Student: The target is a DNA-binding protein from unclassified Candidatus Micrarchaeota.

Target sequence: MGDEEEAQAERQKKLHAYLARMNENAAEEEKKKQLLAKLVDEKAFDRLMNVRIGHDELYNGVISLLVRLANAGQIKGKLNEEQVVKLLSTLTEREVPKIQFKRK

Starting antibody Fv: VH: QVQLQESGPGLVKPSETLSLTCTVSGYSIIPTRMWGWIRQPPGKGLEWIGSILLAVFTFYNPSLKTRVTISVDTSKNQFSLKLSSVTAADTAVYYCARVRYIYNPRKREVLISFDIWGQGTMVTVSS VL: QSALTQPPSASGSPGQSVTISCTGTSSDVEDYLGVSWYQQHPGKAPKLMIYEDSKRASGVPDRFSGSKSGNTASLTVSGLQAEDEADYYCSSEDIKERFVFGGGTKLTVL

Co-folded model of the target and the binder:
């Protein structure tokens, strides 16, 4: 294979690998959305799509909690927006630094 | 500093309901999070009983699920354990604990540990 | 019976290192599950030492370290001191919300 043919083949391999990675990520995200559609109502779903844009770890964390709740039989239908907001708040909770009273 | 203290009867008769309360005190931004109960029969290992998230979502050890109820009273900053139809096998030290959970991106899971424990209370099941 | 297997005992001399193993089935100790370690002195409540396989809890000396490889998690206590004599429990949780403790290891400092 000549130098120009090798260069073209290498560019095609790189493009193909890039497209495969894009399709794999899209399939994973579609699975998450399908799961959410089964576990939360429409308003909660929309809230989570907004969370996903700016807070990817929080988005994935609440999905993990929803899976745990579903596996525990705690979701009897679909969670509403208020319930999802409460779940989100548990993942953003931070401990206040311990402040001891001076006289112990 | 967050402190947990178990309270309840130390002696329970067979077939009755064991009932314990954990009182939570100290600093916290969100005082009701995830809370758990663990027990330890004398001279034996630890057994997870169950946990409660946001005062409403419960997770129970399958071996105890039909007999266990965990609930929260946010107005008193307390959570409670009820274990029905007890036998001598339920004699143990009972601990309440705070559950800390953290999302781990590499594992893609919320991981759970018990980071603050009460002192424990002995409950004996005997006639 | 626990699904997490620990040796019932371990021992070492002051200043030495000891490693306590925690072995589960493939569903109990896998890459996506976190392993924690608890120390319990006689008559006392357990204390969290290690979480997320290898992270030390606040106030835990760096001579306590955790690791995980395959289906086995390990707690290593280096520079053994008399106060390290205690029972040690590993724990894990699977995706079906089964939280389990290992059977415990009594560590003796000789």
């Amino acid at each position: 294979m000549g130098d120009e043919e090798e260069a073209q083949a290498e560019r095609q391999k790189k493009l193909h690998a890039y497209l495969a990675r894009m399709n794999e990520n899209a399939a994973e995200e579609e699975k998450k959305k399908q799961l959410l559609a089964k576990l939360v109502d429409e308003k909660a779903f929309d809230r989570l799509m907004n969370v996903r844009i700016g807070h990817d770890e929080l988005y994935n964390g609440v999905i993990s909690l929803l899976v745990r709740l579903a596996n525990a039989g705690q979701i009897k239908g679909k969670l509403n927006e208020e319930q999802v907001v409460k779940l989100l708040s548990t993942l953003t909770e931070r401990e206040v630094p311990k402040i001891q009273f001076k006289r112990k | 500093q967050v402190q947990l203290q178990e309270s309840g009867p130390g002696l329970v008769k067979p077939s009755e309901t064991l009932s314990l309360t954990c009182t939570v005190s100290g600093y916290s931004i969100i005082p009701t999070r995830m809370w758990g109960w663990i027990r330890q029969p004398p001279g034996k290992g630890l057994e997870w009983i169950g946990s409660i998230l946001l005062a409403v979502f419960t997770f129970y050890n399958p071996s105890l699920k039909t007999r266990v109820t965990i609930s929260v009273d946010t107005s008193k900053n307390q959570f409670s354990l009820k274990l029905s139809s007890v036998t001598a096998a339920d004699t143990a030290v009972y601990y309440c604990a705070r559950v800390r959970y953290i999302y781990n991106p590499r594992k893609r899971e919320v991981l759970i540990s018990f980071d603050i424990w009460g002192q424990g209370t002995m409950v004996t099941v005997s006639s | 019976q626990s699904a997490l297997t620990q040796p019932p005992s371990a021992s070492g001399s002051p200043g030495q290192s000891v490693t306590i193993s925690c072995t589960g089935t493939s569903s109990d100790v896998e890459d996506y599950l976190g392993v924690s370690w608890y120390q319990q002195h006689p008559g006392k409540a357990p204390k969290l030492m290690i979480y997320e396989d290898s992270k030390r809890a606040s106030g835990v000396p760096d001579r306590f370290s955790g690791s995980k490889s395959g289906n086995t998690a390990s707690l290593t206590v280096s520079g053994l001191q008399a106060e390290d004599e205690a029972d040690y429990y590993c724990s894990s949780e699977d995706i079906k919300e089964r939280f389990v403790f290992g059977g415990g290891t009594k560590l003796t400092v000789l």

Tutor: All structures and binding effects here are computed, and only experiments could confirm them.

Student: Numbering sequentially along each chain, heavy Leu54 in CDR-H2 rests against target Lys86, Leu87 and Thr90. What does p.Leu54Tyr do?

Tutor: It comes out far behind in the prediction. The antibody cannot be placed reliably, so its contacts are unknown. The ring may be too bulky beside this helix.

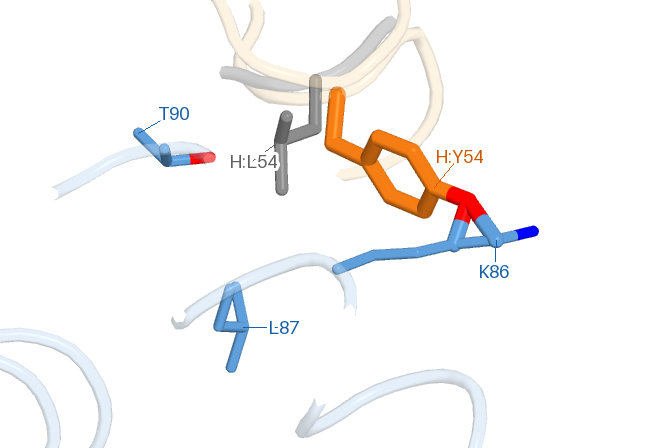
Heavy p.Leu54Tyr, with the old side chain gray, the new one orange, and target Lys86, Leu87 and Thr90 blue. Throughout, dashed lines are the polar contacts of just the one model drawn; the text follows the consensus of the predictions, so the two can differ.

Student: What about heavy p.Leu54Asn with light p.Glu97Leu? That CDR-L3 glutamate forms a salt bridge with target Arg68.

Tutor: This design comes out ahead and becomes the parent sequence. Heavy Asn54 touches target Lys86 and hydrogen-bonds to Thr90, while light Leu97 lies against target Arg68 without the bridge. A small amide probably suits the threonine hydroxyl, but the antibody also shifts, and neither mutation can take sole credit.

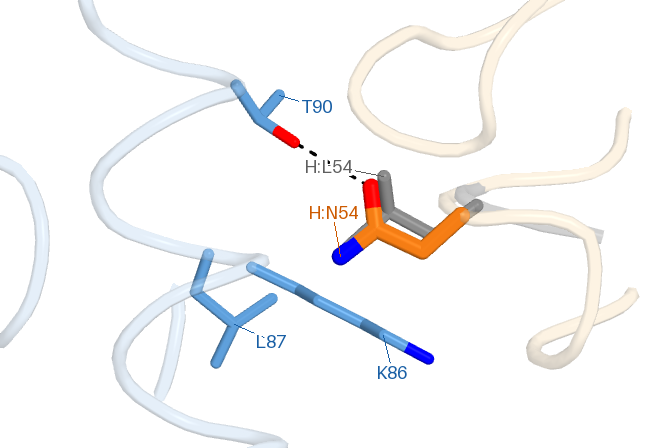
Heavy p.Leu54Asn beside target Lys86, Leu87 and Thr90.

Student: Heavy Thr32 touches target Ser89 and has a backbone hydrogen bond to Thr90; light Asp94 has one to target Arg68. How do heavy p.Thr32Val and light p.Asp94Glu fare?

Tutor: The prediction puts them far behind. The valine keeps those contacts, but light Glu94 has no stable partner, and light Ile95 loses its packing against target Arg68 and Asn71. The longer acid may unsettle CDR-L3, though the valine could contribute.

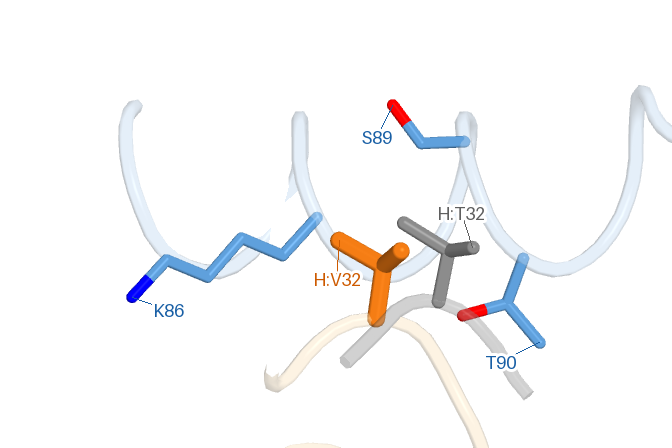
Heavy p.Thr32Val beside target Lys86, Ser89 and Thr90.

Student: In CDR-H3, heavy Tyr101 lies against target Leu65, Thr90 and Leu91. What happens with p.Tyr101Phe?

Tutor: It comes out ahead and joins the parent sequence. The ring keeps the same partners, and light Ile95 gains a backbone hydrogen bond to target Arg68. This leucine-rich patch probably has little use for a hydroxyl.

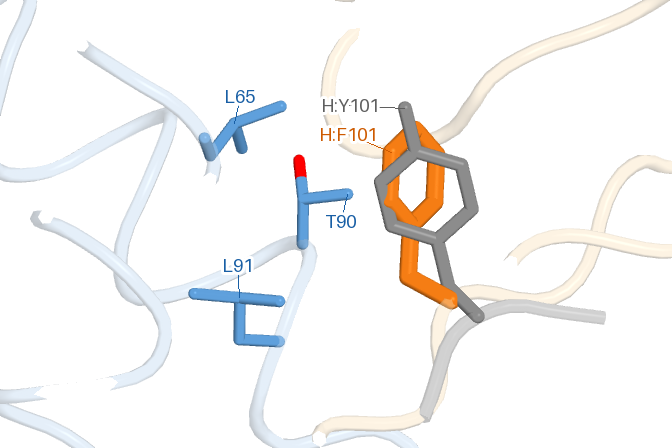
Heavy p.Tyr101Phe with target Leu65, Thr90 and Leu91.

Student: And heavy p.Thr32Gln with heavy p.Phe57Gln? The threonine still meets target Ser89 and Thr90, and the CDR-H2 phenylalanine covers target Leu69 and Gln74.

Tutor: That design falls behind. Heavy Gln32 preserves its contacts, but heavy Gln57 loses target Leu69, and packing against target Lys86 and Glu93 thins. A polar side chain likely suits the leucine poorly, although the two mutations are not separated.

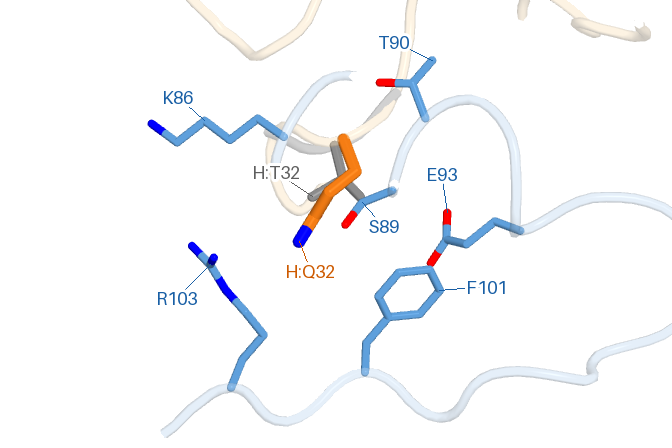
Heavy p.Thr32Gln near target Lys86, Ser89, Thr90 and Glu93.

Student: Heavy Pro31 in CDR-H1 has no lasting contact, while heavy Phe101 touches target Leu65, Thr90 and Leu91. What of p.Pro31Asp plus p.Phe101Val?

Tutor: The pair comes out ahead in the prediction, and both are carried forward. Heavy Asp31 forms a salt bridge with target Lys86, whose backbone now also bonds to heavy Asn54. Heavy Val101 touches only target Thr90. The new polar contacts may outweigh the lost packing, so valine itself need not be better than phenylalanine.

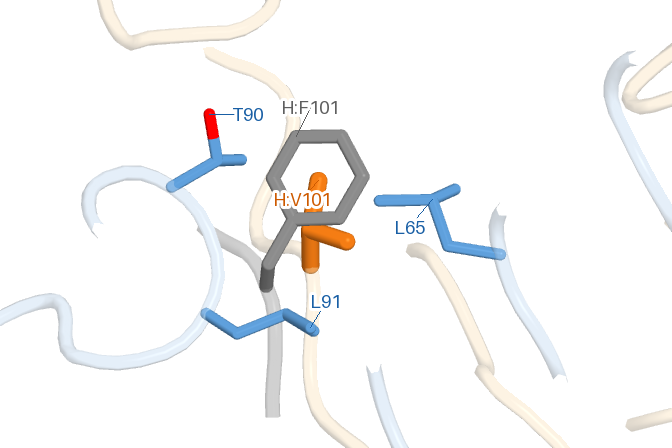
Heavy p.Phe101Val with target Leu65, Thr90 and Leu91.

Student: Heavy Tyr27 touches target Val96, and heavy Tyr103 spans target Glu57, Asn60, Gly61 and Ser64. How about p.Tyr27Phe with p.Tyr103Asp?

Tutor: They land behind the parent sequence. Heavy Phe27 makes no steady contact, heavy Asp103 only grazes target Glu57 and Gly61, and heavy Glu109 loses its bridge to target Arg68. Plausibly, aspartate covers the helix poorly and is repelled by its glutamate.

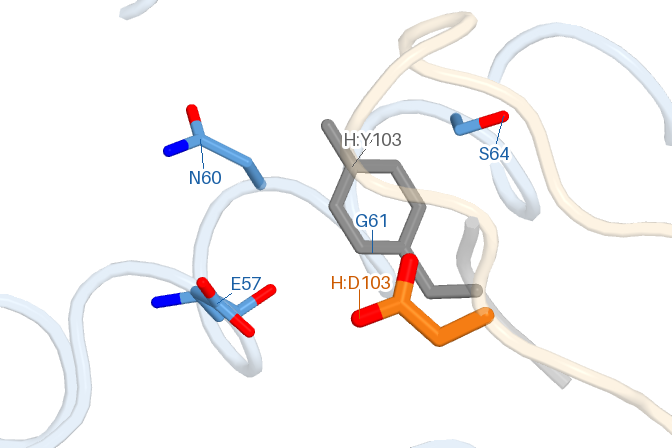
Heavy p.Tyr103Asp facing target Glu57, Asn60, Gly61 and Ser64.

Student: Heavy Arg33 bonds to the backbone of target Ser89 and touches Glu93, which forms a salt bridge with heavy Arg100. What do p.Arg33Met and p.Arg100Tyr do?

Tutor: They come out about level, so the parent sequence stays. Heavy Met33 merely brushes target Thr90 and Glu93, but heavy Tyr100 packs against and hydrogen-bonds to target Arg94, and heavy Tyr27 bonds to target Glu93. Gains and losses may cancel.

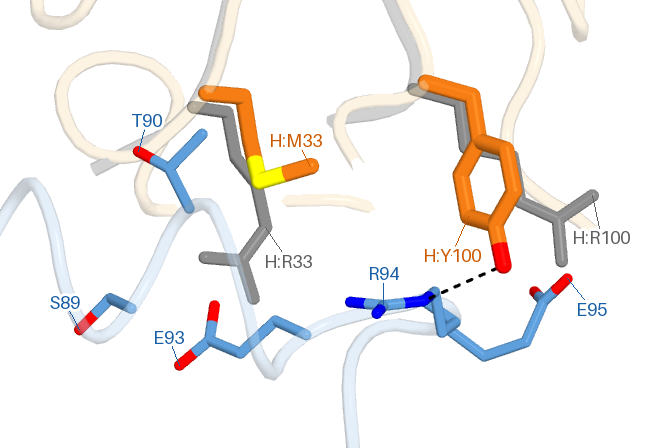
Heavy p.Arg33Met and p.Arg100Tyr near target Ser89, Thr90, Glu93 and Arg94.

Student: Suppose that bridging arginine changes through heavy p.Arg100Trp, alongside light p.Ile95Asp, where isoleucine leans on target Arg68 and Asn71?

Tutor: The prediction is roughly level, and neither is kept. The tryptophan finds no stable partner, while light Asp95 makes backbone hydrogen bonds to both target residues without the packing. The bridge and the isoleucine side chain both seem dispensable.

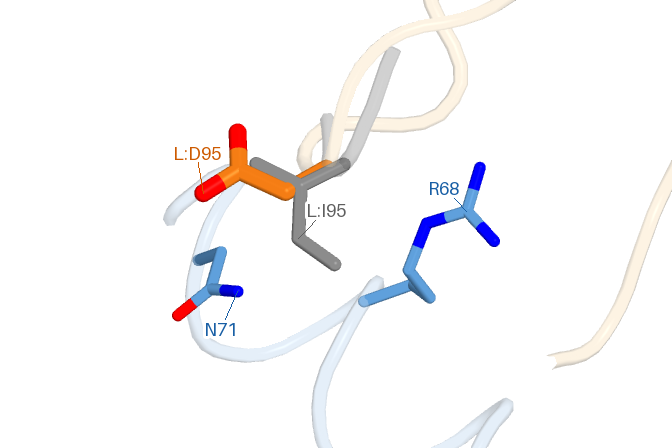
Light p.Ile95Asp beside target Arg68 and Asn71.

Student: Heavy Asn54 hydrogen-bonds to target Thr90 and the Lys86 backbone. How does p.Asn54Gln compare?

Tutor: It comes out behind. Glutamine holds on to target Lys86 and reaches Leu87 but loses the Thr90 bond, and heavy Arg108 loses its bridge to target Glu28. The extra methylene probably carries the amide out of position.

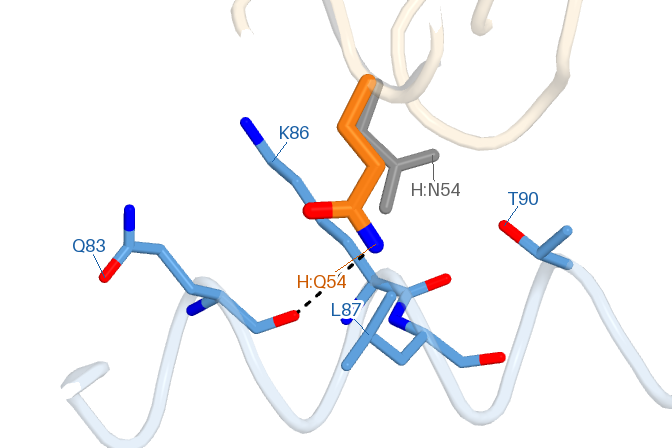
Heavy p.Asn54Gln with target Gln83, Lys86, Leu87 and Thr90.

Student: What about heavy p.Tyr27Glu, replacing the ring against target Val96?

Tutor: It finishes about level and is not adopted. The glutamate has no consistent contact, suggesting that touching this target loop adds little.

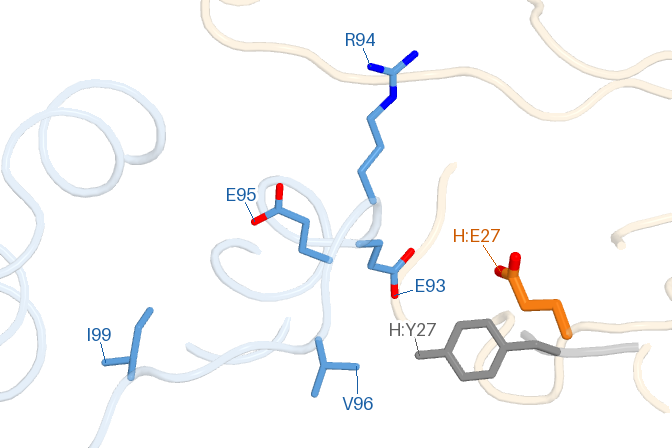
Heavy p.Tyr27Glu near target Glu93, Arg94, Glu95 and Val96.

Student: Heavy Asp31 pairs with target Lys86, and light Lys96 rests on target Asn71 and Ala72. What follows from heavy p.Asp31Tyr and light p.Lys96Leu?

Tutor: This design comes out behind in the prediction. The leucine keeps both partners. The tyrosine touches target Lys86 without a salt bridge, and heavy Asn54 loses its bond to that residue's backbone. Losing the charge pair is a likely cause, though some light-chain packing elsewhere also disappears.

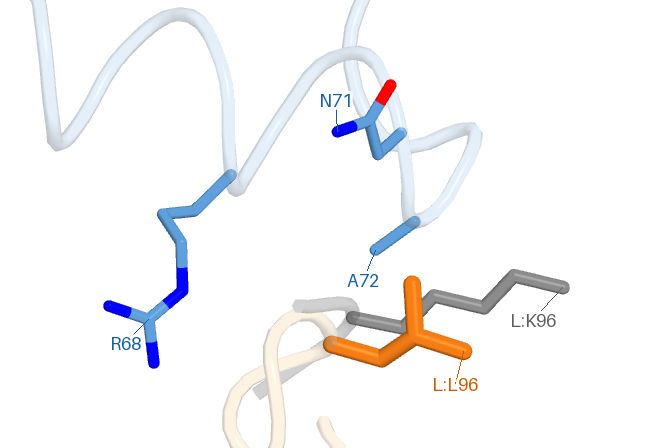
Light p.Lys96Leu beside target Arg68, Asn71 and Ala72.

Student: Heavy Phe57 now contacts target Leu69, Gln74 and Leu79, while heavy Leu111 only skims target Arg68. And p.Phe57Leu with p.Leu111Lys?

Tutor: Together they fall far behind. Heavy Leu57 misses target Leu79, heavy Lys111 has no steady partner, and heavy Glu109 loses its bridge to target Arg68. Shorter reach, positive charge near the arginine, or both could be responsible.

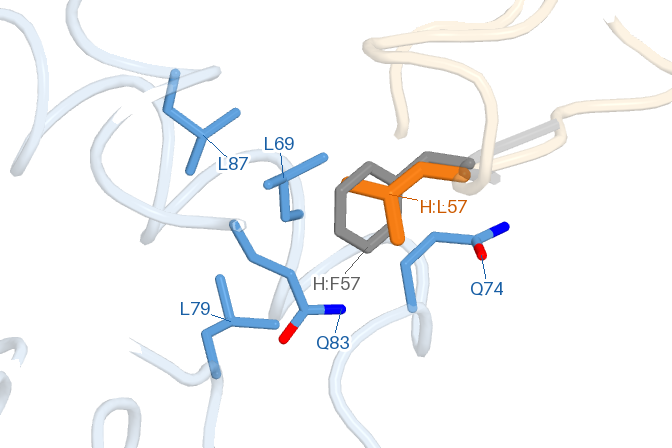
Heavy p.Phe57Leu among target Leu69, Gln74 and Leu79.

Student: How about heavy p.Tyr27Thr and heavy p.Thr58Lys? The tyrosine touches target Val96, and the threonine's backbone bonds to target Gln74.

Tutor: They come out about even with the parent sequence, which stays. Heavy Thr27 loses the contact, while heavy Lys58 keeps the bond, presumably because it needs only the backbone.

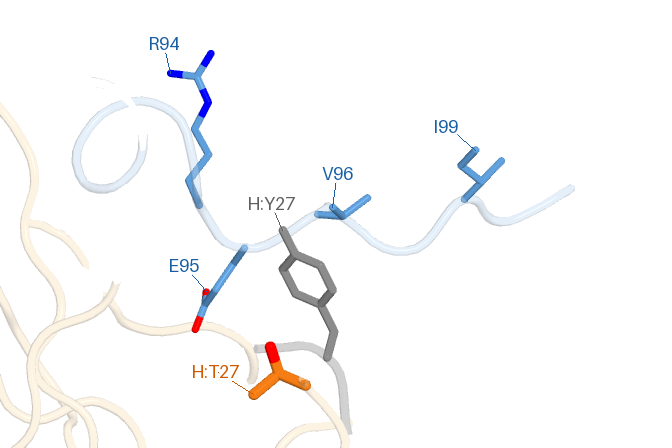
Heavy p.Tyr27Thr near target Arg94, Glu95, Val96 and Ile99.

Student: Which design is best overall?

Tutor: The one carrying heavy p.Pro31Asp, p.Leu54Asn and p.Tyr101Val with light p.Glu97Leu. It comes out far ahead of the start, with a confidently predicted interface.

Its sequence: VH: QVQLQESGPGLVKPSETLSLTCTVSGYSIIDTRMWGWIRQPPGKGLEWIGSILNAVFTFYNPSLKTRVTISVDTSKNQFSLKLSSVTAADTAVYYCARVRVIYNPRKREVLISFDIWGQGTMVTVSS VL: QSALTQPPSASGSPGQSVTISCTGTSSDVEDYLGVSWYQQHPGKAPKLMIYEDSKRASGVPDRFSGSKSGNTASLTVSGLQAEDEADYYCSSEDIKLRFVFGGGTKLTVL

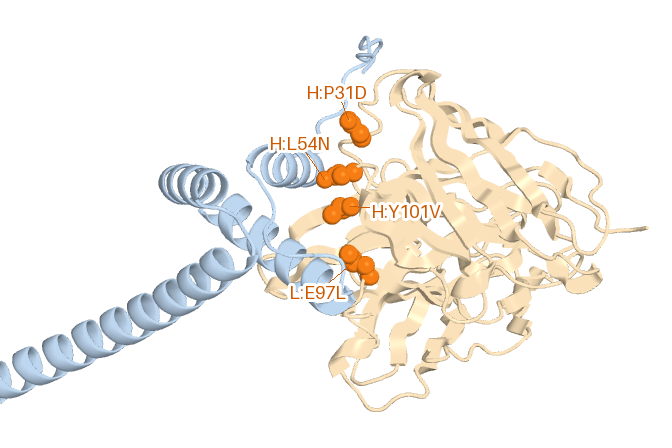
The final complex, with the target pale blue, the antibody pale orange, and side chains that differ from the start as orange spheres.

Student: What does this target want from a binder?

Tutor: Along the target helix bearing Lys86 and Thr90, the predictions favor an acid at heavy 31, a short amide at heavy 54 and a nonpolar side chain at heavy 101. They favor aromatic rings at heavy 57, against target Leu69 and Leu79, and at heavy 103, over target Gly61. Around target Arg68, they favor keeping heavy Glu109, light Asp94 and light Leu97. Much of this rests on paired mutations, with isolated evidence for these preferences only at heavy 54 and 101.

Heavy 27, 58 and 100 appear tolerant. The predictions argue against longer side chains at heavy 54 and, less certainly, against a longer acid at light 94, negative charge at heavy 103 or positive charge at heavy 111.